User: The target is acyl carrier protein from Bacteroidota.

Target sequence: MENKTNQRTLYKVLRKTGVRRDRIKLEASFTDDLNFDQVDWALFVFYLEGLFKIQLEDQEITELSLVNDTLEIVNKRTKVEFS

Starting nanobody, numbered sequentially: EVQLVESGGGQVETGGSLRLSCQASGSTFSKYAMAWFRQRPGKEREFVATINSKGTRTTYGSSVKGRFTISRDNAKSTVYLQMNSLKPEDTAVYYCYAFGPRGFSWGQGTQVTVSS

Backbone model:
């Protein structure tokens, strides 16, 4: 079985958070392009942790600016994390 | 740091109502978005409802929309979940969740059991 791409799963997280598919890009800013408010962040973090089965540190959450920043974090976590 | 304690769970018949409360202590509650999640038997936690810090925006999971209402009283540092028209499928542990300036916190959960 080919490995699932973390990008595809991340886009699923964004769609579950309520982001329209046509607005999802790796270069998109959460606040400036996707207009995340407190509700969007709460849902995003919940789904991100659930679908990737990780727990983010508070510092990691505050560092997220672009969608790509999230992909970088999950790539590190899934590369090192084995059950 | 914010600490959360849920209450109001219990057993109720199908079609009944319950009101859950979540009391916050510690940090400034009014800066936190609040949410309810639940974990049904054998399932992962799922989203139920969320409300922003000012109480001006709410969002609901599709299975509870129209039946559940989230609200908050910032003066009492409390968030509520009014659950109407309850179904056996609503049986779960309900968790309060806070997201704000210092990350997030979970409550310990309160059991809701809906009998047929």
């Amino acid at each position: 079985m080919e490995n699932k791409t973390n990008q595809r799963t991340l886009y699923k997280v964004l769609r579950k958070t309520g982001v329209r598919r046509d607005r999802i890009k790796l270069e998109a800013s959460f606040t400036d392009d996707l207009n995340f408010d407190q509700v969007d962040w709460a849902l995003f973090v919940f789904y991100l942790e659930g679908l990737f089965k990780i727990q983010l540190e508070d510092q990691e959450i505050t560092e997220l600016s672009l969608v790509n920043d999230t992909l970088e974090i999950v790539n590190k976590r899934t590369k090192v994390e084995f059950s | 740091e914010v600490q959360l304690v849920e209450s109001g769970g219990g057993q109720v018949e199908t079609g009944g109502s319950l009101r859950l409360s979540c009391q916050a202590s510690g940090s400034t509650f009014s800066k936190y978005a609040m949410a309810w999640f639940r974990q049904r038997p054998g399932k992962e936690r799922e989203f139920v409802a969320t409300i922003n810090s000012k109480g001006t925006r709410t969002t609901y999971g599709s299975s509870v929309k129209g039946r559940f209402t989230i609200s908050r009283d910032n003066a009492k540092s409390t968030v509520y979940l009014q659950m109407n028209s309850l179904k056996p499928e609503d049986t779960a542990v309900y968790y309060c969740y806070a997201f704000g300036p210092r990350g997030f916190s979970w409550g310990q959960g309160t059991q809701v059991t809906v009998s047929s």

Advisor: All structures and binding outcomes here come from computed models of the complex, not from measurements.

User: Estimate whether A33I with N52Q in the binder improves, impairs, or maintains binding.

Advisor: It likely impairs predicted binding, so the starting design remains the reference. Binder Ala33 in CDR1 rests against target Gln38, while binder Asn52 in CDR2 grazes target Gln38 and Val39. Both substitutions add bulk and might crowd this helix, but the mutant cannot be placed reliably enough to tell.

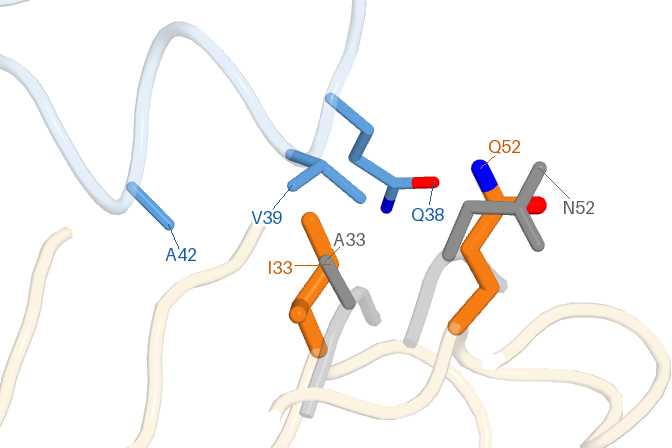
A33I and N52Q beside target Gln38, Val39 and Ala42, with old side chains gray, new ones orange and target residues blue. Here and below, any dashes link polar atoms that lie close in one sampled model; some don't hold up in repeat predictions, and the text doesn't count them.

User: Should A33L with M34I go into the affinity-maturation round?

Advisor: Optional; predicted binding seems unaffected, and the reference stays. Binder Leu33 reaches beyond target Gln38 to Val39 and Ala42, while position 34 makes no lasting contact either way. However, binder Phe99 and Phe104 lose touch with target Ile61, which may offset the added packing.

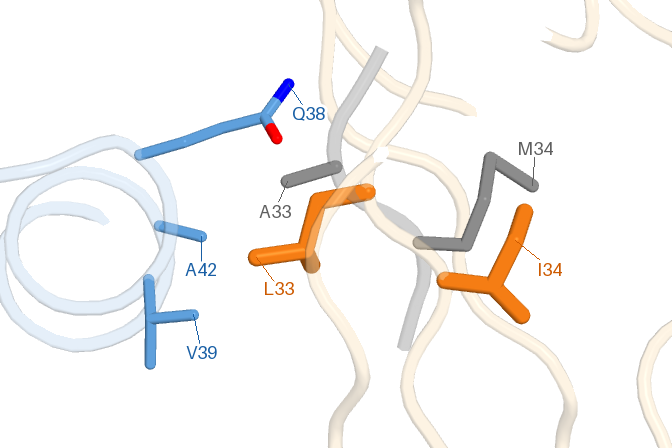
A33L and M34I with target Gln38, Val39 and Ala42.

User: What happens to binding when the binder carries F99L and G103K?

Advisor: Modelled binding probably stays level, and neither is kept. In CDR3, Phe99 covers target Trp41, Ala42, Val45 and Ile61; the smaller leucine retains only Trp41 and Ala42. Binder Lys103 lies against target Asp58, which glycine hardly reaches, and may make up the difference.

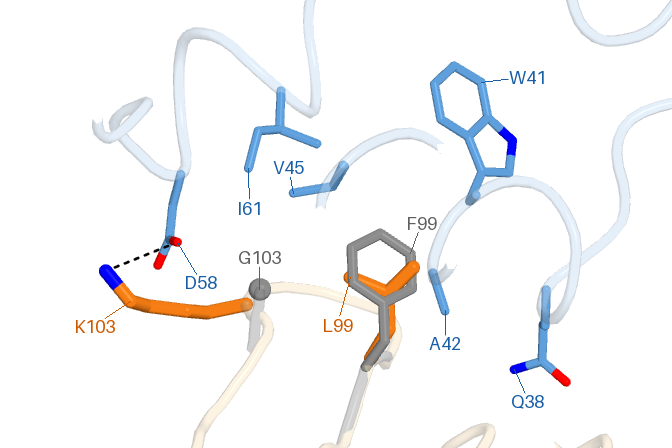
F99L and G103K with target Trp41, Ala42, Val45, Asp58 and Ile61.

User: Estimate the effect of R57E with F99W.

Advisor: They likely impair predicted binding and are dropped. Binder Arg57 in CDR2 forms salt bridges with target Asp37 and Asp40, which would plausibly repel a glutamate. Tryptophan may also be too large for the space binder Phe99 fills. With no dependable model of this complex, the cause remains open.

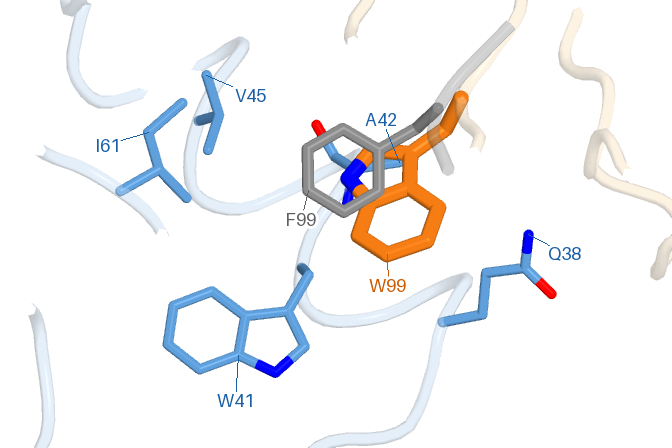
F99W with target Trp41, Ala42, Val45 and Ile61.

User: Should I51V with G103S go into the maturation round?

Advisor: Optional; computed binding seems unchanged, so the reference stands. Binder position 51 only brushes target Val39 as either isoleucine or valine, and position 103 only brushes target Asp58 as glycine or serine. These modest changes appear too peripheral to matter.

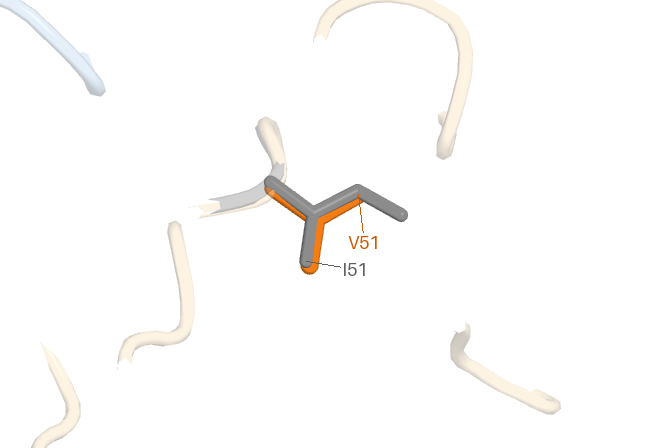
I51V, with no target residue close enough to draw.

User: What happens with T50D and S53A?

Advisor: Predicted binding probably deteriorates, and both are left out. In CDR2, Thr50 sits against target Val39, and binder Ser53 hydrogen-bonds to target Gln38 through both backbone and side chain. The mutant's placement is uncertain, but putting a charge beside valine and removing a bonding hydroxyl could each be costly.

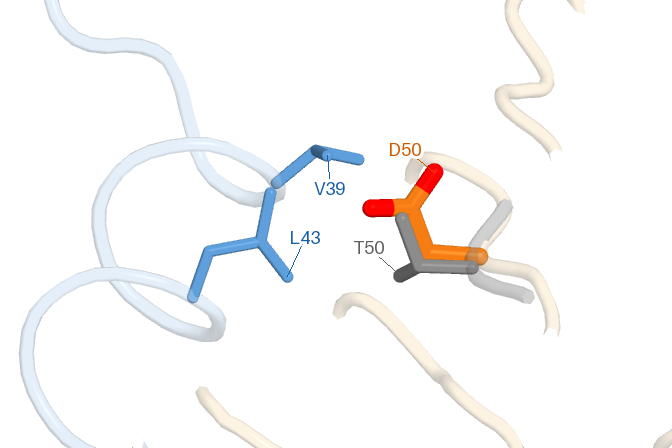
T50D with target Val39 and Leu43.

User: Estimate whether P101R with F104Y improves, impairs, or maintains binding.

Advisor: It likely improves predicted binding greatly, and this mutant becomes the reference. Binder Tyr104 keeps phenylalanine's packing against target Val45, Glu49 and Ile61 and adds a hydrogen bond to Glu49. A ring tipped with a hydroxyl suits a hydrophobic patch edged by a carboxylate. Binder Arg101 just reaches target Thr62, whereas proline has no stable contact. The new bond is an appealing explanation, although the substitutions are not tested separately.

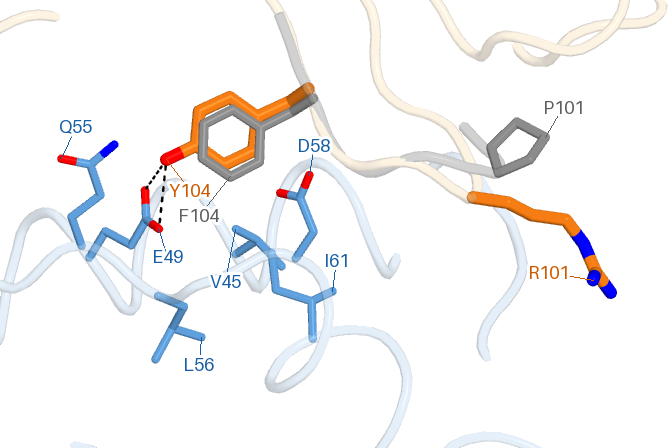
F104Y and P101R with target Val45, Glu49 and Ile61.

User: Should N52F with F99H go into the maturation round?

Advisor: No; the pair seems to undermine modelled binding severely. Binder Phe52 gains packing against target Asp37, Gln38 and Val39, while binder His99 keeps target Trp41, Ala42 and Val45 but loses Ile61. Elsewhere, binder Tyr97 meets target Ala42, and binder Tyr104 bonds to the backbone of target Leu56. Those gains do not explain the decline; perhaps polar histidine suits its hydrophobic surroundings poorly.

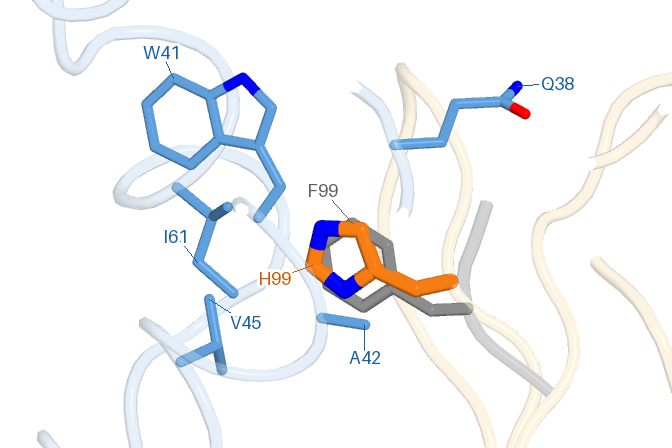
F99H with target Trp41, Ala42, Val45 and Ile61.

User: What happens when the binder carries T50F and R57I?

Advisor: Predicted binding probably deteriorates sharply, so the reference holds. Binder Thr50 fits against target Val39 and Leu43, where a phenyl ring may lack room. Isoleucine at 57 cannot replace arginine's salt bridges to target Asp37 and Asp40. Both reasons are inferences, since no trustworthy bound arrangement emerges.

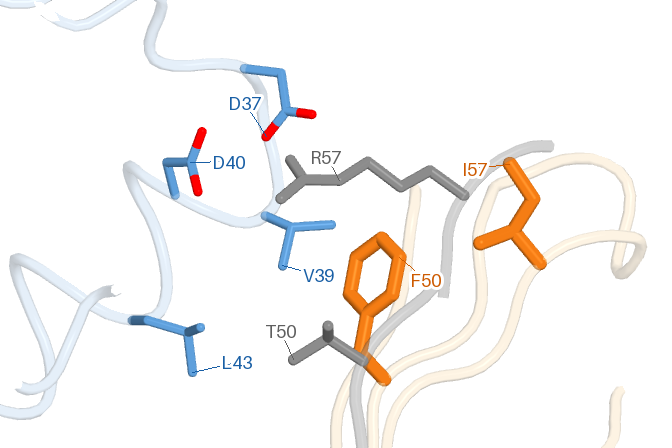
R57I and T50F with target Asp37, Val39, Asp40 and Leu43.

User: Estimate the effect of R57G with F99L.

Advisor: They likely impair computed binding greatly and are discarded. The mutant has no reliable placement, but glycine cannot pair with target Asp37 and Asp40, and leucine offers the hydrophobic patch less surface. Because F99L is tolerated alongside G103K in the starting design, suspicion falls mainly on losing binder Arg57.

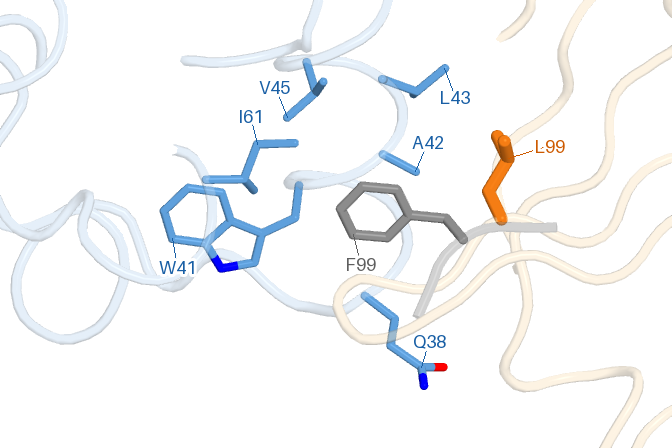
F99L with target Trp41, Ala42, Val45 and Ile61.

User: Should A33L with G100S go into the maturation round?

Advisor: Yes; the pair seems to boost predicted binding and gives the new reference. Binder Leu33 again extends from target Gln38 to Val39 and Ala42, although binder Thr50 lets go of that valine. Binder Ser100 only skims target Ile61, but its neighbor Arg101 now leans on target Trp41 and hydrogen-bonds to the backbone of Ile61 and Thr62. Since A33L with M34I is neutral in the starting design, the gain may depend on Ser100 settling the altered CDR3.

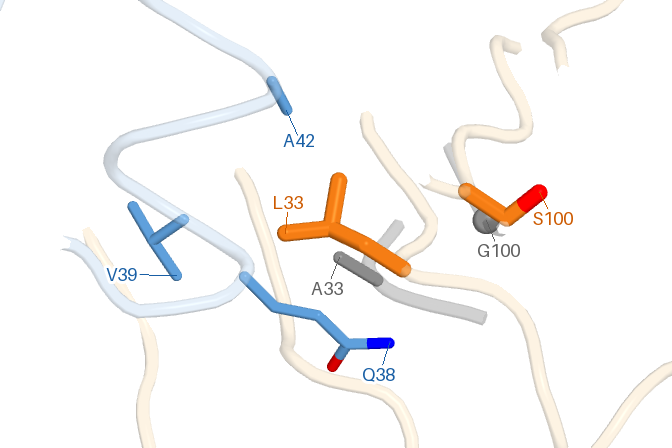
A33L and G100S with target Gln38, Val39 and Ala42.

User: What happens with T28I and K31L?

Advisor: Modelled binding probably stays level, and neither is carried forward. Binder position 28 remains off the interface. Position 31 bonds to target Gln38 through its backbone, which leucine does just as lysine does. A salt bridge also appears between binder Glu44 and target Lys53, without evident benefit.

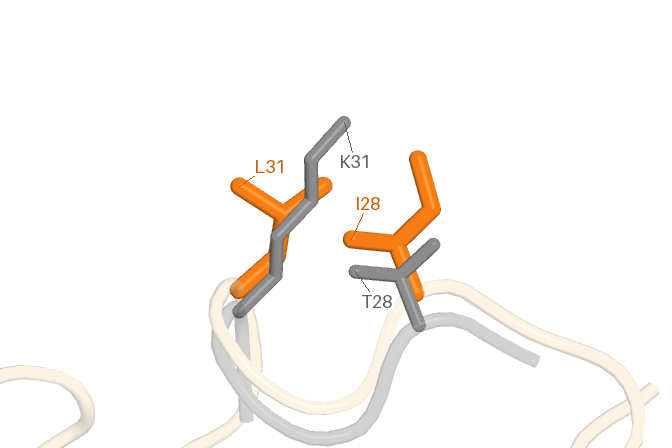
K31L and T28I, with no target residue close enough to draw.

User: Estimate whether L33F with S53G improves, impairs, or maintains binding.

Advisor: It likely impairs predicted binding severely, leaving the reference in place. Binder Phe33 touches the same target residues as leucine, while Gly53 keeps the backbone bond to target Gln38 but loses the side-chain one. The missing hydroxyl, a ring too bulky for the site, or both could be responsible.

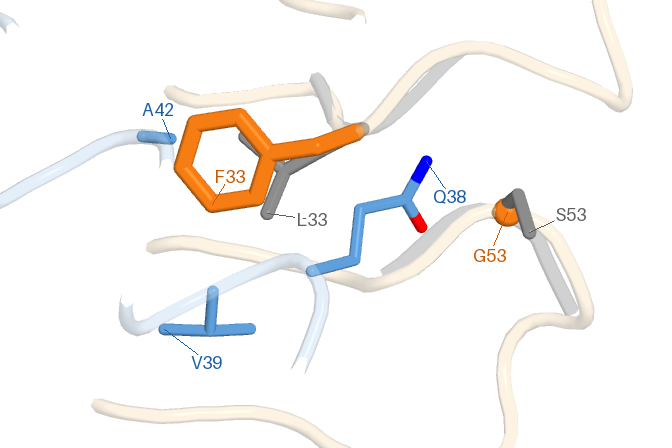
L33F and S53G with target Gln38, Val39 and Ala42.

User: Should Y97V with R101M go into the maturation round?

Advisor: No; they seem to undermine computed binding badly. In the reference, binder Arg101 lies against target Trp41 and Ile61 and hydrogen-bonds to the backbone of Ile61, Thr62 and Leu64. Methionine's side chain cannot donate such bonds. The binder docks differently, with Met101 near target Lys16, Phe46, Tyr47, Gly50 and Leu51, and binder position 97 loses its light touch on target Ala42. Arginine may help fix the orientation, though Y97V could contribute to the shift.

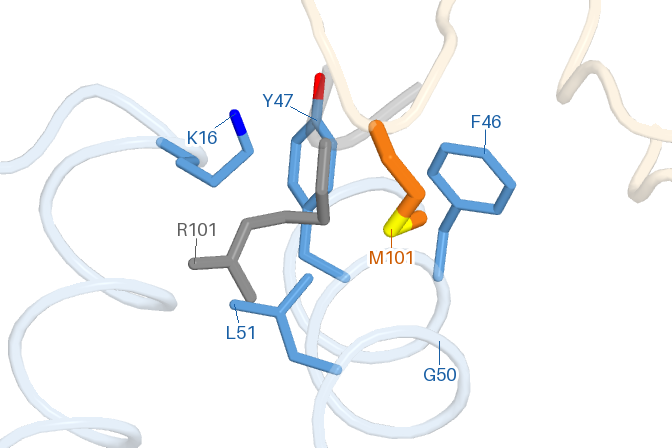
R101M with target Lys16, Phe46, Tyr47, Gly50 and Leu51, the reference binder overlaid on the mutant's pose.

User: What happens when the binder carries R57P and Y104W?

Advisor: Predicted binding probably deteriorates steeply, and both are rejected. Binder Trp104 preserves tyrosine's contacts and adds target Leu56, Glu57 and Asp58, while binder Thr58 picks up target Val39. But binder Pro57 loses all of arginine's contacts, Phe99 leaves target Ile61, and binder Arg101 loses its backbone-to-backbone bond with target Thr62. Extra packing apparently cannot repay those losses.

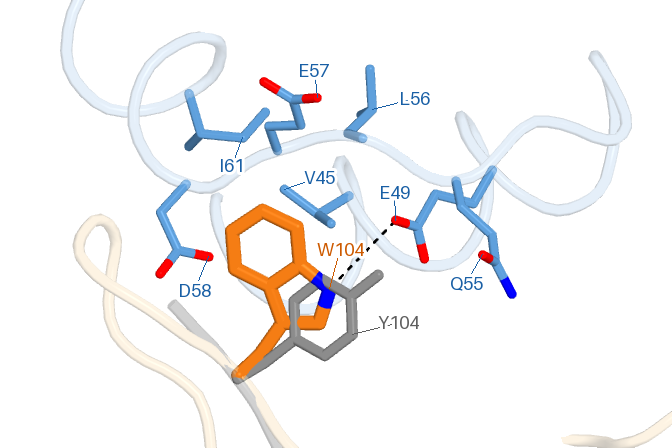
Y104W with target Val45, Glu49, Leu56, Glu57, Asp58 and Ile61.

User: Estimate the effect of L33N with N52V.

Advisor: They likely impair modelled binding greatly, so the reference stays. Asparagine would put a polar amide where binder Leu33 meets hydrophobic target Val39 and Ala42, and valine at 52 might disturb CDR2. The complex is too uncertain to confirm either idea.

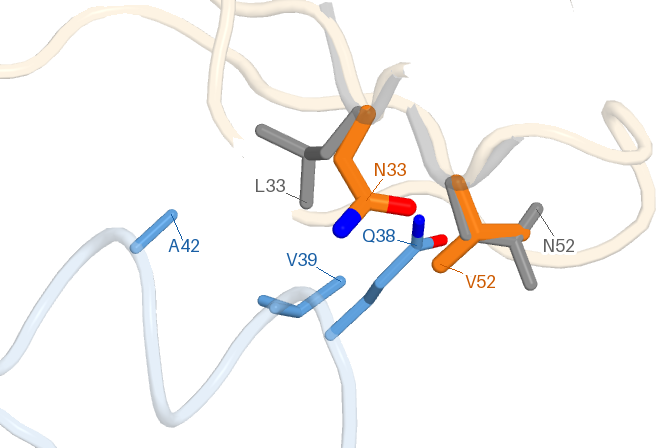
L33N and N52V overlaid on the reference pose, with target Gln38, Val39 and Ala42.

User: Should L33A with Y104F go into the maturation round?

Advisor: No; restoring these starting residues seems to undermine predicted binding. Binder Ala33 reaches only target Gln38, and binder Phe104 retains only target Ile61, losing the bond to Glu49. Binder Phe99 and Arg101 also shed contacts, although Glu44 and Thr50 gain some. This supports Leu33 and Tyr104 as a pair without separating their contributions.

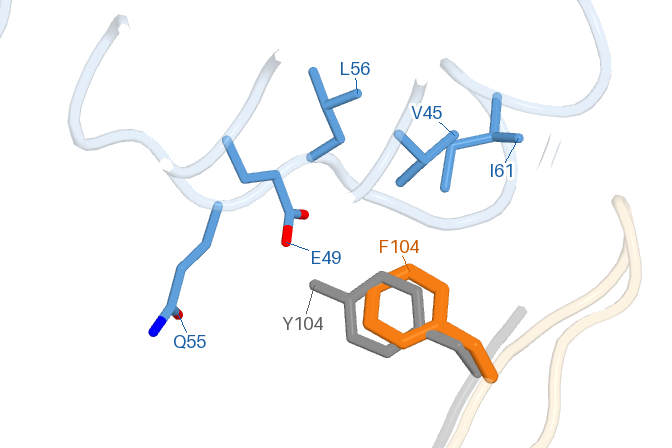
Y104F with target Val45, Glu49 and Ile61.

User: What happens with K31D and L33V?

Advisor: Computed binding probably stays level, and the reference is unchanged. Binder Val33 covers target Gln38, Val39 and Ala42 as leucine does, suggesting that a smaller aliphatic group suffices. Binder Asp31 loses the backbone bond to target Gln38 at no apparent cost.

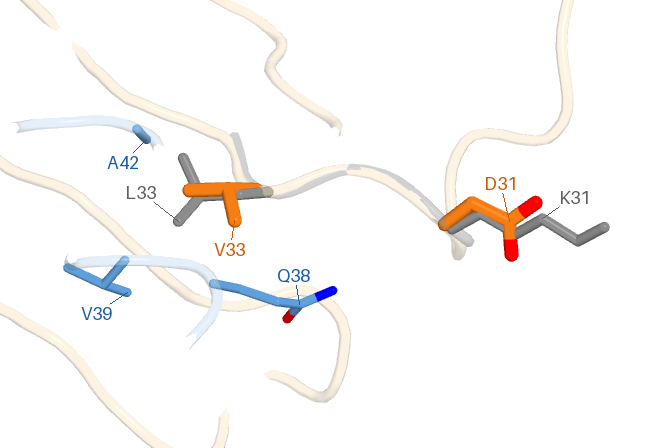
L33V and K31D with target Gln38, Val39 and Ala42.

User: Which design is best overall, and what does this target want from a binder?

Advisor: The best carries A33L, G100S, P101R and F104Y. It is predicted to bind far better than the start, with a confidently modelled interface.

Final sequence: EVQLVESGGGQVETGGSLRLSCQASGSTFSKYLMAWFRQRPGKEREFVATINSKGTRTTYGSSVKGRFTISRDNAKSTVYLQMNSLKPEDTAVYYCYAFSRRGYSWGQGTQVTVSS

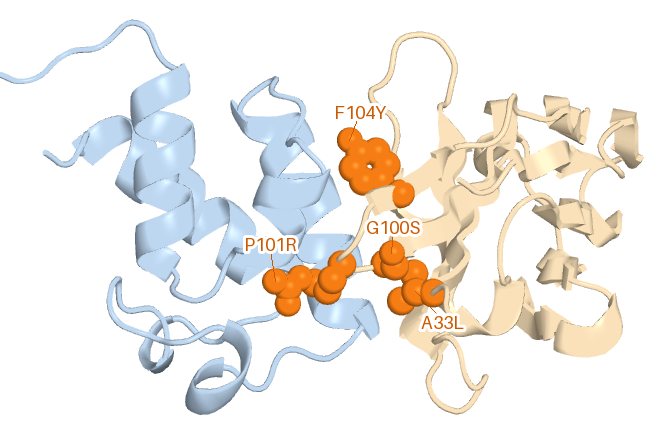
The whole final complex, target pale blue and binder pale orange, with side chains that differ from the start as orange spheres.

The predictions favor hydrophobic coverage of the target helix running from Gln38 to Glu49, with polar anchors around it. On the binder, that means leucine or valine at 33 against target Val39 and Ala42, and phenylalanine at 99 over target Trp41, Ala42, Val45 and Ile61. The binder's framework helps too: Phe37, Arg45 and Trp106 surround target Phe46, and binder Phe47 meets target Leu43.

The favored binder anchors are Arg57 for target Asp37 and Asp40, Ser53 for target Gln38, Tyr104 for target Glu49, and Arg101, next to Ser100, for the target backbone around Thr62. Binder positions 28, 31, 34, 51 and 103 appear to tolerate the changes tried.

The predictions disfavor replacing binder Arg57, Ser53 or even the lightly contacting Asn52, and swapping Arg101 for methionine. They also argue against aspartate or phenylalanine at 50, an aromatic or polar residue at 33, and histidine or tryptophan at 99. Because the substitutions come in pairs, each preference at a single position remains an inference.